Antibody variants against an NlpC/P60 family protein

How can an antibody grip a surface where greasy side chains lie among charged ones and exposed backbone? Burying hydrocarbon is favorable, but each polar group stripped of water needs a new partner. That is the problem posed by this site on an NlpC/P60 family protein from an uncultured Megasphaera species.

Target sequence: MIGEELIGTPYRRGGRDPRMGLDCYGLVVALYRLRGIRIADIAERLSGGEWQQVNSPAIYDLVLLGATHCGLYIPCGRLLHTTKETGAVLAPLTVYRPMISGYYHYMGGNND

Starting antibody Fv: VH: EVQLVQSGAEVKKPGSSVKVSCKASGYTFTNDLLHWVRQAPGQSLEWIGYINTEYGISDYNQKFKNRATLTVDNPTNTAYMELSSLRSEDTAFYYCVNHNIFSHYWGQGTLVTVSS VL: DIQLTQSPSTLSASVGDRVTITCRASESIDEDIGEGLTWFQQKPGKAPKLLMYAADKLASGVPSRFSGSGSGTEFTLTISSLQPDDFATYYCQQLSLTSMSFGQGTKVEVK

Predicted structure:
């Protein structure tokens, strides 16, 4: 799994630098950078321009929880996300199923 | 094009129930949180609750917890809000809302009038 | 939950005026879009229309005469030169994980 080294990174509201801490959007940006993919900050693009909603998540797809919280899908049914209490952690997605508000696949870079 | 299309206006008597529908067009509800919000004439917006459209699990503003019921019928891509034991102060426009960092869709609103 | 209080409740203004509306939160709001403050415009008989998100970012299609600012507990919406189309009611909103909070609204009406 790419991004395993991000586990345990402290939570930081607005954080975008793994050395200083990350919020949920910063975690997504940081993981995609480790994959060699430079994405626009999701928080700056409300509609998500380069993100397409999908019915089922693939590895590293974005999982939206509620209105604003997000994480990354990891097989088999796991969520990589960050919270104030835990920092970055890998958790069972089943715990969060009632709050799932969408799955999004990144289409930038190599789409089309 | 994505739309949330709600049922038409209703006139109800105190003590009865109303059920407002909200049909998604241009997308499927799967893995969505759909909120319900109301606005009494001349008043502010008031959050009623949400429903997870995949699992049918809902939660409510405490004010409405004993009177509101949110449901979804996935085959018809339609959500419902039922409000029971209606009172005159329940007269309002009722909206279904999909609002998150990727989605900004409000239904057109349904006027529910409660009068004796 | 965070409570939002707007001021003024009603504002009389003329076309061309600079209009400022404030929203105060009971607890600090993160400046980032994910938990940031949102502004809506609503005209009679219509659903609310998104104006601003993340306190200071303009929604698509919104004229540049609208601007937002603020952080923590105090936020403002400014219309630099009021136009006839801008007479409406304005709401601030905060999004939490699964719920929404709304200000009570500010009606901008013709003087």
């Amino acid at each position: 799994m790419i991004g395993e080294e991000l586990i345990g990174t402290p939570y930081r509201r607005g954080g975008r630098d793994p050395r200083m801490g990350l919020d949920c959007y910063g975690l997504v940006v940081a993981l995609y950078r480790l994959r060699g993919i430079r994405i626009a900050d999701i928080a700056e693009r409300l509609s998500g321009g380069e993100w397409q909603q999908v019915n089922s998540p693939a590895i590293y797809d974005l999982v939206l929880l509620g209105a604003t919280h997000c994480g990354l899908y990891i097989p088999c049914g796991r969520l990589l996300h960050t919270t104030k209490e835990t920092g970055a952690v890998l958790a069972p997605l089943t715990v969060y199923r009632p709050m799932i508000s969408g799955y999004y696949h990144y289409m930038g870079g190599n789409n089309d | 094009e994505v739309q949330l299309v709600q049922s038409g206006a209703e006139v109800k008597k105190p003590g009865s129930s109303v059920k407002v529908s909200c049909k998604a067009s241009g997308y499927t509800f799967t893995n969505d949180l759909l909120h319900w919000v109301r606005q009494a004439p001349g008043q502010s917006l008031e959050w009623i609750g949400y429903i997870n459209t995949e699992y049918g699990i809902s939660d409510y503003n405490q004010k409405f917890k004993n009177r509101a019921t949110l449901t979804v019928d996935n085959p018809t891509n339609t959500a419902y809000m039922e409000l029971s034991s209606l009172r005159s102060e329940d007269t309002a426009f009722y909206y279904c809302v999909n609002h998150n960092i990727f989605s900004h869709y409000w239904g057109q609103g349904t006027l529910v009038t409660v009068s004796s | 939950d965070i409570q939002l209080t707007q001021s003024p409740s009603t504002l009389s203004a003329s076309v061309g005026d600079r209009v400022t509306i404030t929203c105060r939160a009971s607890e600090s709001i993160d400046e980032d879009i994910g938990e940031g403050l949102t502004w809506f415009q609503q005209k009679p008989g219509k659903a609310p229309k998104l104006l601003m998100y993340a306190a200071d970012k303009l929604a698509s299609g919104v004229p540049s005469r609208f601007s937002g600012s603020g952080s923590g507990t105090e936020f403002t919406l400014t219309i630099s030169s009021l136009q006839p189309d801008d007479f409406a009611t304005y709401y601030c909103q905060q999004l939490s994980l699964t719920s929404m909070s709304f200000g009570q609204g500010t009606k901008v009406e013709v003087k």

Every structure here, and every gain, loss or neutral effect, is a computational estimate rather than a measurement. Each variant is made from the reference, the best design so far, and replaces it only if predicted to be better. Antibody residues are marked heavy or light and numbered sequentially along each chain; unmarked residues belong to the target.

1. Heavy Thr28, in CDR-H1, has no contacts to assign, because the starting design cannot be placed reliably on the target. Does heavy T28L weaken or strengthen the predicted association? It strengthens it greatly, and the variant becomes the reference. The leucine rests against Gln53, Val54 and Asn55, and its backbone hydrogen-bonds to Gln53. A larger nonpolar side chain probably helps anchor the loop on this stretch.

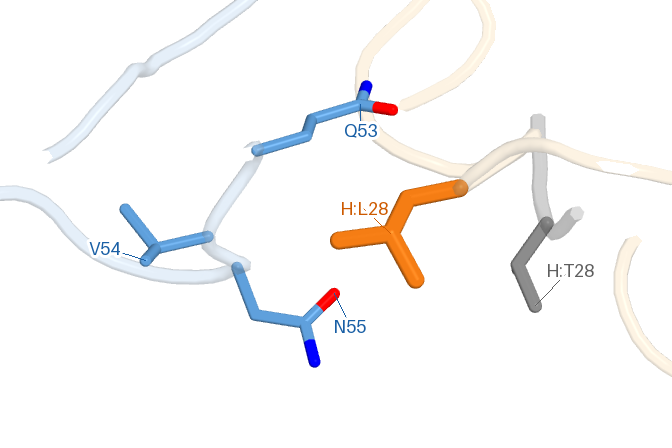
Heavy T28L beside Gln53, Val54 and Asn55, with the old side chain gray, the new one orange and target residues blue. Throughout, dashed lines are the polar contacts of just the one model drawn; the text follows the consensus of the predictions, so the two can differ.

2. Heavy Tyr55, in CDR-H2, lies against Arg97. Should heavy Y55D go into the affinity-maturation round? No; it is predicted to undermine binding. The aspartate only grazes Arg97, and although heavy Glu54 forms a salt bridge with that arginine, heavy Asn52 and heavy Ile57 come away from Pro98. Charge pairing apparently cannot replace the broad face of the ring.

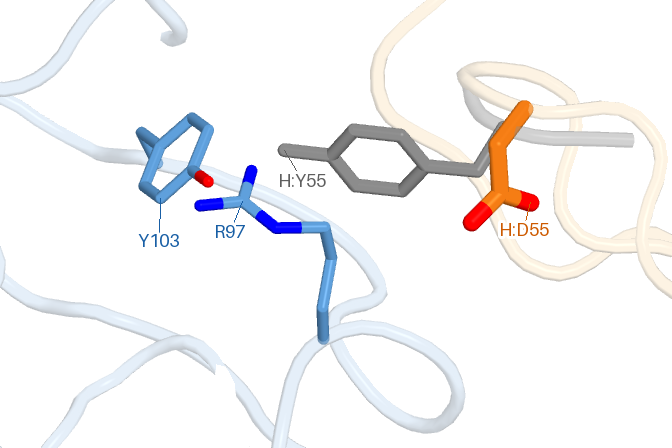
Heavy Y55D with Arg97 and Tyr103.

3. Heavy Phe102, in CDR-H3, sits among Ile42, Ser47, Gly48, Trp51, Leu62, Leu64 and Tyr104. Is predicted binding gained or reduced with heavy F102Y? Sharply reduced, so the reference stands. The model no longer settles on a reliable binding position. This largely hydrophobic pocket probably lacks either room or a partner for the added hydroxyl.

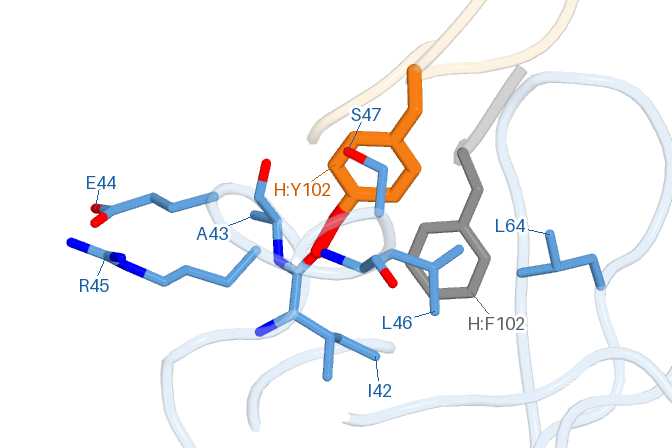
Heavy F102Y with Ile42 through Ser47 and Leu64.

4. Light Ile33, in CDR-L1, leans on Thr83. Does light I33V weaken or strengthen the modelled association? It does neither, and the reference stays. The valine just brushes His69, while light Gly34 loses its backbone hydrogen bond to Thr68. These contacts appear to contribute little.

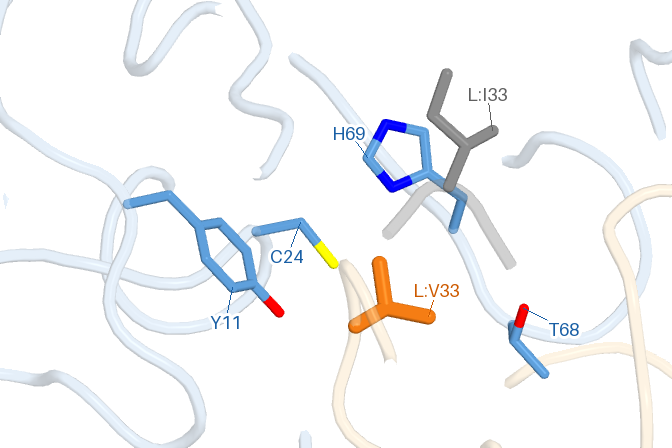
Light I33V near Tyr11, Cys24, Thr68 and His69, with the old binder laid onto the new pose.

5. Heavy Tyr55 still rests on Arg97 in the reference. Does heavy Y55H belong in the maturation round? No; it is expected to weaken binding. Histidine also lies against Arg97, so the contacts alone do not explain the drop. Taken with the aspartate result, it suggests that tyrosine's larger, electron-rich ring suits the arginine better.

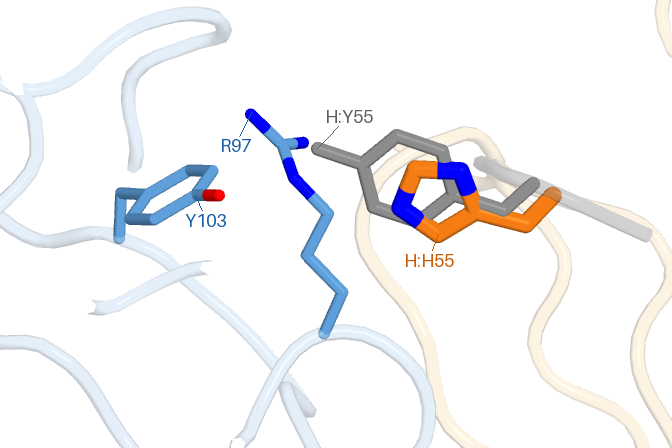
Heavy Y55H with Arg97 and Tyr103.

6. Heavy His99, in CDR-H3, contacts Ala67, while light Gly36, in CDR-L1, has no lasting target contact. Is computed binding gained or reduced with heavy H99I + light G36A? Gained, and both mutations enter the reference. The isoleucine keeps the Ala67 contact and the alanine reaches Thr68. Salt bridges also appear from light Asp30 to Arg13 and from light Asp32 to Lys84. Nonpolar side chains may fit this target loop better, but neither mutation can be credited alone.

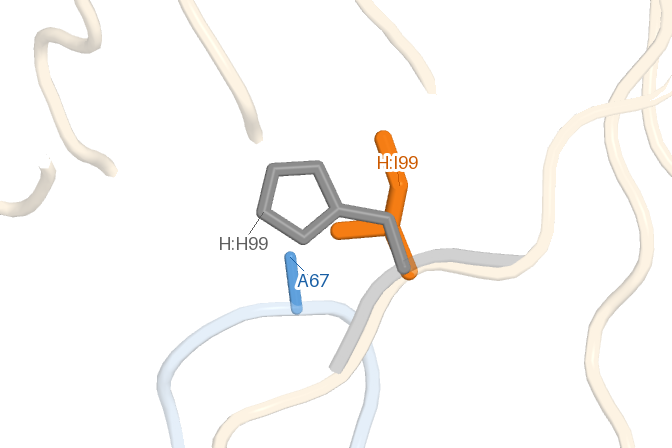
Heavy H99I with Ala67.

7. Heavy Asn31, in CDR-H1, touches Asn55 and Tyr103, and heavy Tyr55 touches Arg97. Does heavy N31L + Y55D weaken or strengthen the predicted association? It weakens it greatly, and both are dropped. The leucine keeps the asparagine's neighbors, but the aspartate holds no lasting contact. Heavy Asn52 loses its hydrogen bonds to the backbone of Arg97 and Ile100, and heavy Ile57 leaves Pro98. Heavy Y55D is unfavorable alone and probably contributes here; the leucine's share is unknown.

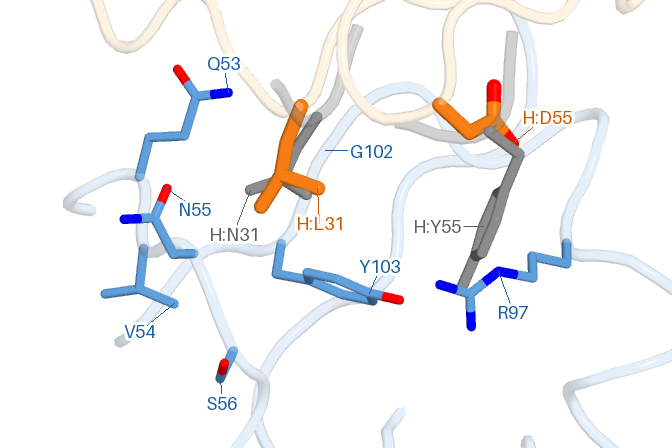
Heavy N31L + Y55D with Gln53 through Ser56, Arg97, Gly102 and Tyr103.

8. With heavy Asn31 lying against Asn55 and Tyr103, should heavy N31V go forward? Yes; it seems to boost predicted binding and joins the reference. Valine keeps those contacts and adds Gly102, while heavy Glu54 gains a hydrogen bond to Tyr103. A compact, branched nonpolar group likely fits well against this strand. The gain comes even though light Asp32 loses its Lys84 salt bridge and light Ala36 leaves Thr68.

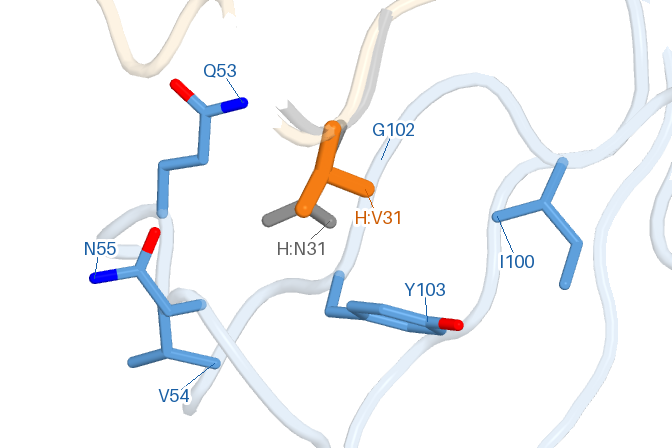
Heavy N31V with Gln53, Val54, Asn55, Ile100, Gly102 and Tyr103.

9. Heavy Leu33, in CDR-H1, sits on Met99 and Ser101, and light Asp30, in CDR-L1, now pairs with Lys84. Is modelled binding gained or reduced with heavy L33G + light D30N? Reduced by a wide margin, so neither is kept. No dependable arrangement of the complex emerges. Glycine removes a hydrophobic side chain and loosens the backbone, while asparagine removes a charge; either or both could be responsible.

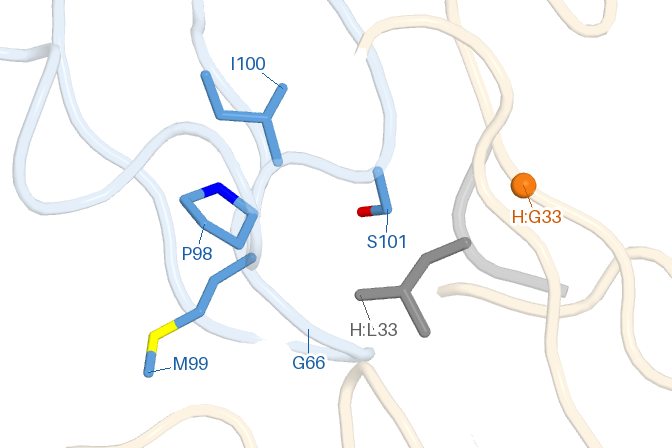
Heavy L33G with Gly66 and Pro98 through Ser101.

10. Heavy Asp32, in CDR-H1, only skims Ile100 and Ser101. Does heavy D32S weaken or strengthen the computed association? It strengthens it, giving a new reference. Serine makes equally faint contact, but neighboring heavy Leu33 now reaches Ile100. Removing a charge that has no target partner may let the loop settle more snugly.

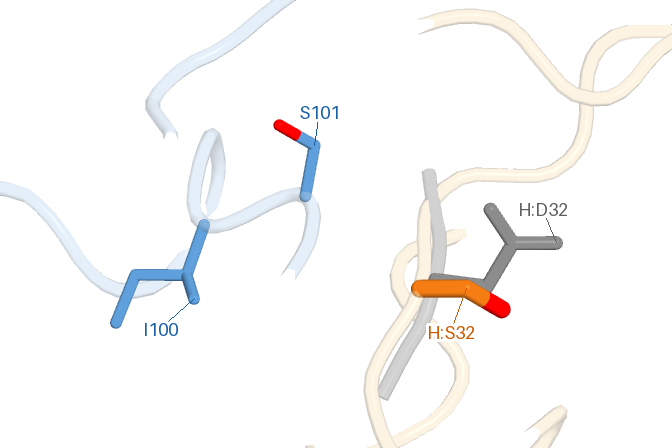
Heavy D32S with Ile100 and Ser101.

11. Light Ser96, in CDR-L3, makes glancing contact with Ala67. Should light S96D go into the maturation round? It is optional; predicted binding seems unaffected, and the reference stays. Aspartate is just as peripheral, which probably explains the tolerance. Heavy Asn52 gains a hydrogen bond to the Pro98 backbone, while heavy Val31 leaves Gly102 and the hydrogen bonds from heavy Glu54 to Tyr103 and light Asp32 to Tyr11 lapse.

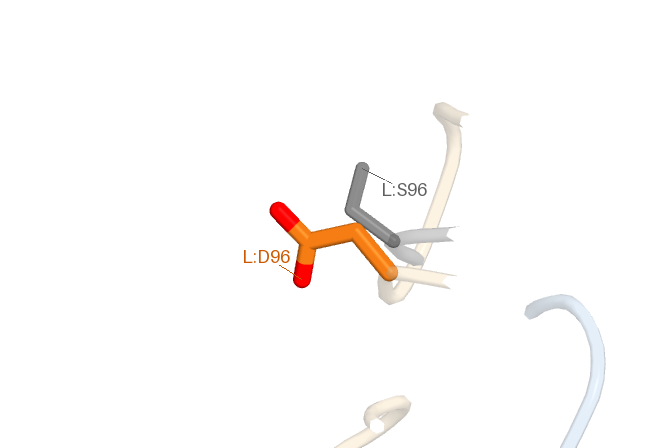
Light S96D, with no target residue close enough to draw.

12. Light Leu97, in CDR-L3, rests on Leu65 and Met99. Is predicted binding gained or reduced with light L97V? Neither; it is about the same, and leucine stays. The shorter valine keeps only Met99. Heavy Val31 loses Gly102 and light Asp30 loses its Lys84 salt bridge, which suggests that these contacts, like the one to Leu65, are dispensable.

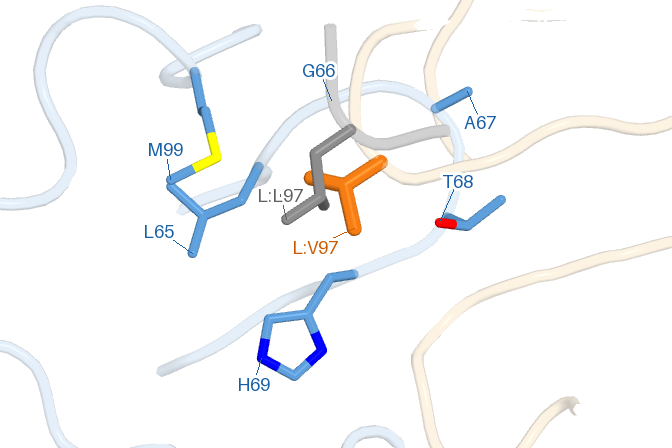
Light L97V with Leu65 through His69 and Met99.

13. Light Asp32, in CDR-L1, hydrogen-bonds to Tyr11 and lies against both Tyr11 and Lys84. Does light D32I weaken or strengthen the modelled association? Neither, so it is not adopted. The isoleucine finds no lasting partner, though light Ile33 regains Thr83. The aspartate's polar contacts may be worth little more than those it could make with water.

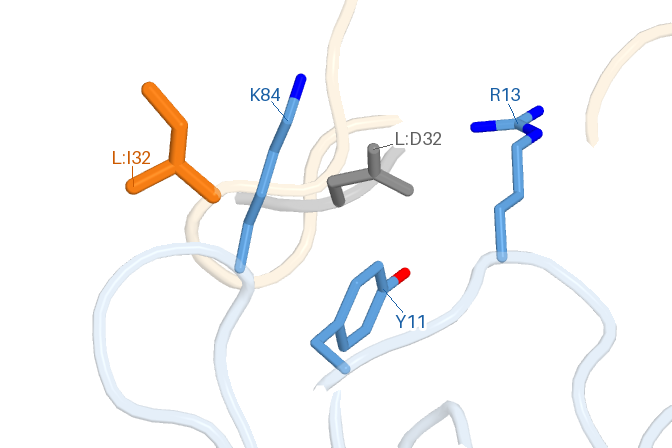
Light D32I with Tyr11, Arg13 and Lys84.

14. Heavy Val31 contacts Asn55, Gly102 and Tyr103 and hydrogen-bonds through its backbone to Gln53; heavy Phe102 fills the pocket around Trp51. Should heavy V31S + F102H go forward? No; the pair is predicted to undermine binding severely. Serine retains only Tyr103. Histidine sits outside the pocket, against Arg45 and Leu46, hydrogen-bonded to the Ala43 backbone. Heavy Asn100 loses Leu64 and its hydrogen bond to the Ser101 backbone, and heavy Ile101 loses Thr68. The emptied pocket is a likely cause, though serine may share the blame.

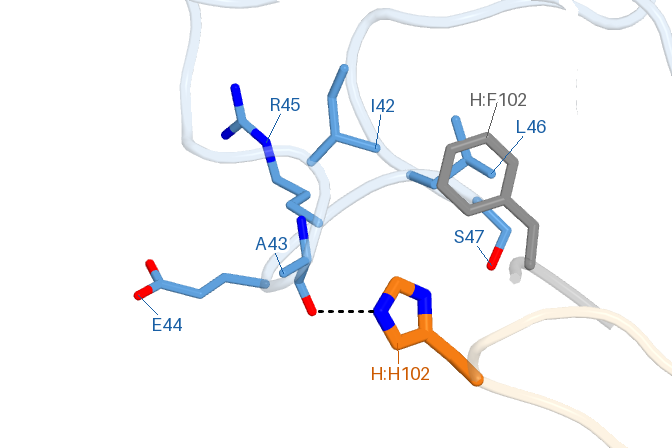
Heavy F102H with Ile42 through Ser47, the old binder laid onto the new pose.

15. Light Lys57, in CDR-L2, touches Ala43. Is computed binding gained or reduced with light K57P? It is essentially unchanged, and lysine stays. Proline makes no lasting target contact, so the touch on Ala43 probably adds little.

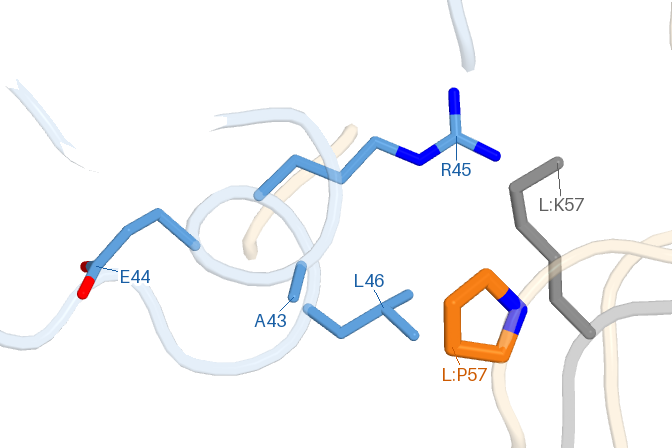
Light K57P with Ala43 through Leu46.

16. Light Tyr53, a framework residue, lies on Arg45 and Thr68 and hydrogen-bonds to the Ala67 backbone. Does light Y53V weaken or strengthen the predicted association? It does neither, and the reference holds. Valine contacts Leu46 instead, and heavy Asn100 takes over Ala67 from heavy Ile99. Heavy Val31 leaves Gly102 and heavy Ile101 leaves Cys70. The new contacts may offset the losses, but they do not clearly explain why the ring is so expendable.

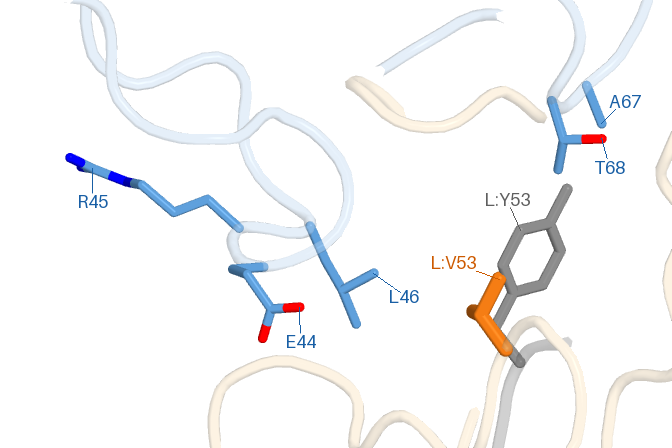
Light Y53V with Glu44, Arg45, Leu46, Ala67 and Thr68.

17. Heavy Leu28 covers Gln53, Val54 and Asn55, with a backbone hydrogen bond to Gln53. Does heavy L28I belong in the maturation round? It is optional; binding is expected to be unaffected, and leucine is retained. Isoleucine reproduces all these contacts, suggesting that nonpolar bulk matters more here than the position of the branch.

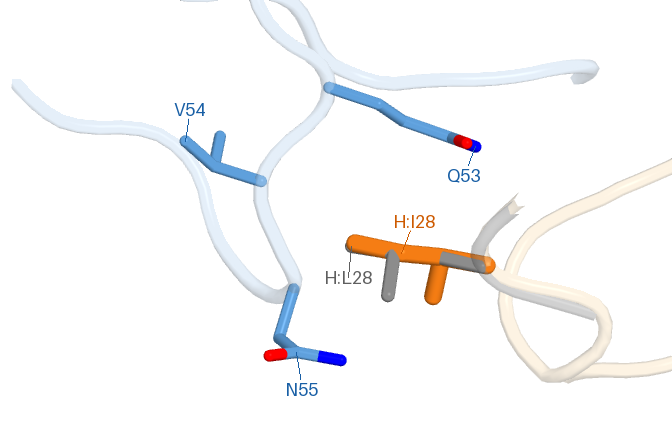
Heavy L28I with Gln53, Val54 and Asn55.

18. Heavy Tyr50, in CDR-H2, rests on Pro98 and hydrogen-bonds to its backbone, while light Ala59, in CDR-L2, has no lasting target contact. Is predicted binding gained or reduced with heavy Y50L + light A59W? Neither, and the reference is kept. The leucine scarcely reaches Pro98, whereas the tryptophan lands on Leu46. Heavy Val31 loses Gly102, heavy Leu33 loses Ile100 and heavy Ile101 loses Cys70. The mutations may cancel, or each may matter little.

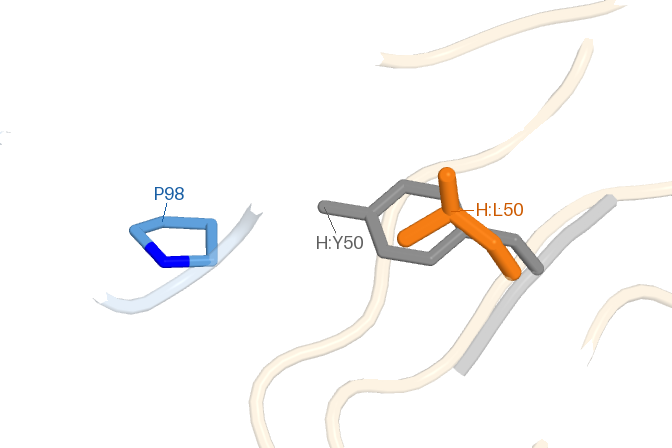
Heavy Y50L with Pro98.

The best design overall is variant 10, carrying heavy T28L + N31V + D32S + H99I and light G36A. It has a confidently modelled interface and is predicted to bind far better than the start.

Final antibody Fv: VH: EVQLVQSGAEVKKPGSSVKVSCKASGYLFTVSLLHWVRQAPGQSLEWIGYINTEYGISDYNQKFKNRATLTVDNPTNTAYMELSSLRSEDTAFYYCVNINIFSHYWGQGTLVTVSS VL: DIQLTQSPSTLSASVGDRVTITCRASESIDEDIGEALTWFQQKPGKAPKLLMYAADKLASGVPSRFSGSGSGTEFTLTISSLQPDDFATYYCQQLSLTSMSFGQGTKVEVK

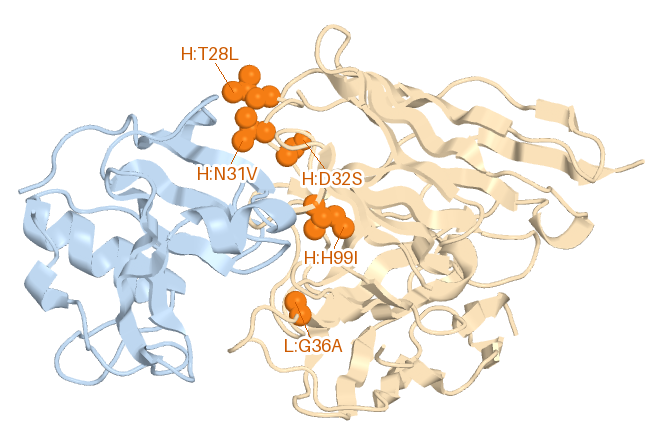
The final complex, with the target pale blue, the binder pale orange and side chains that differ from the start as orange spheres.

What does this target want from a binder? The predictions favor an interface carried mainly by the heavy chain. Heavy Phe102 fills the pocket lined by Ile42, Trp51, Leu62, Leu64 and Tyr104. Beside it, heavy Asn100 hydrogen-bonds to Tyr104 and the Ser101 backbone, and heavy Ile101 lies between Tyr25 and Leu64, though neither is varied here. In CDR-H1, the models favor leucine or isoleucine at heavy 28, valine at heavy 31 and a small, neutral serine at heavy 32. In CDR-H2, they favor tyrosine at heavy 55 against Arg97. Heavy Leu33, heavy Ile99 and light Ala36 are worth keeping, on evidence from paired mutations only.

The predictions argue against more polar rings at heavy 102, aspartate or histidine at heavy 55, and removing heavy Leu33 together with the charge on light Asp30. Single mutations at light 32, 33, 53, 57, 96 and 97 leave computed binding about the same, so the light chain appears to offer the most freedom.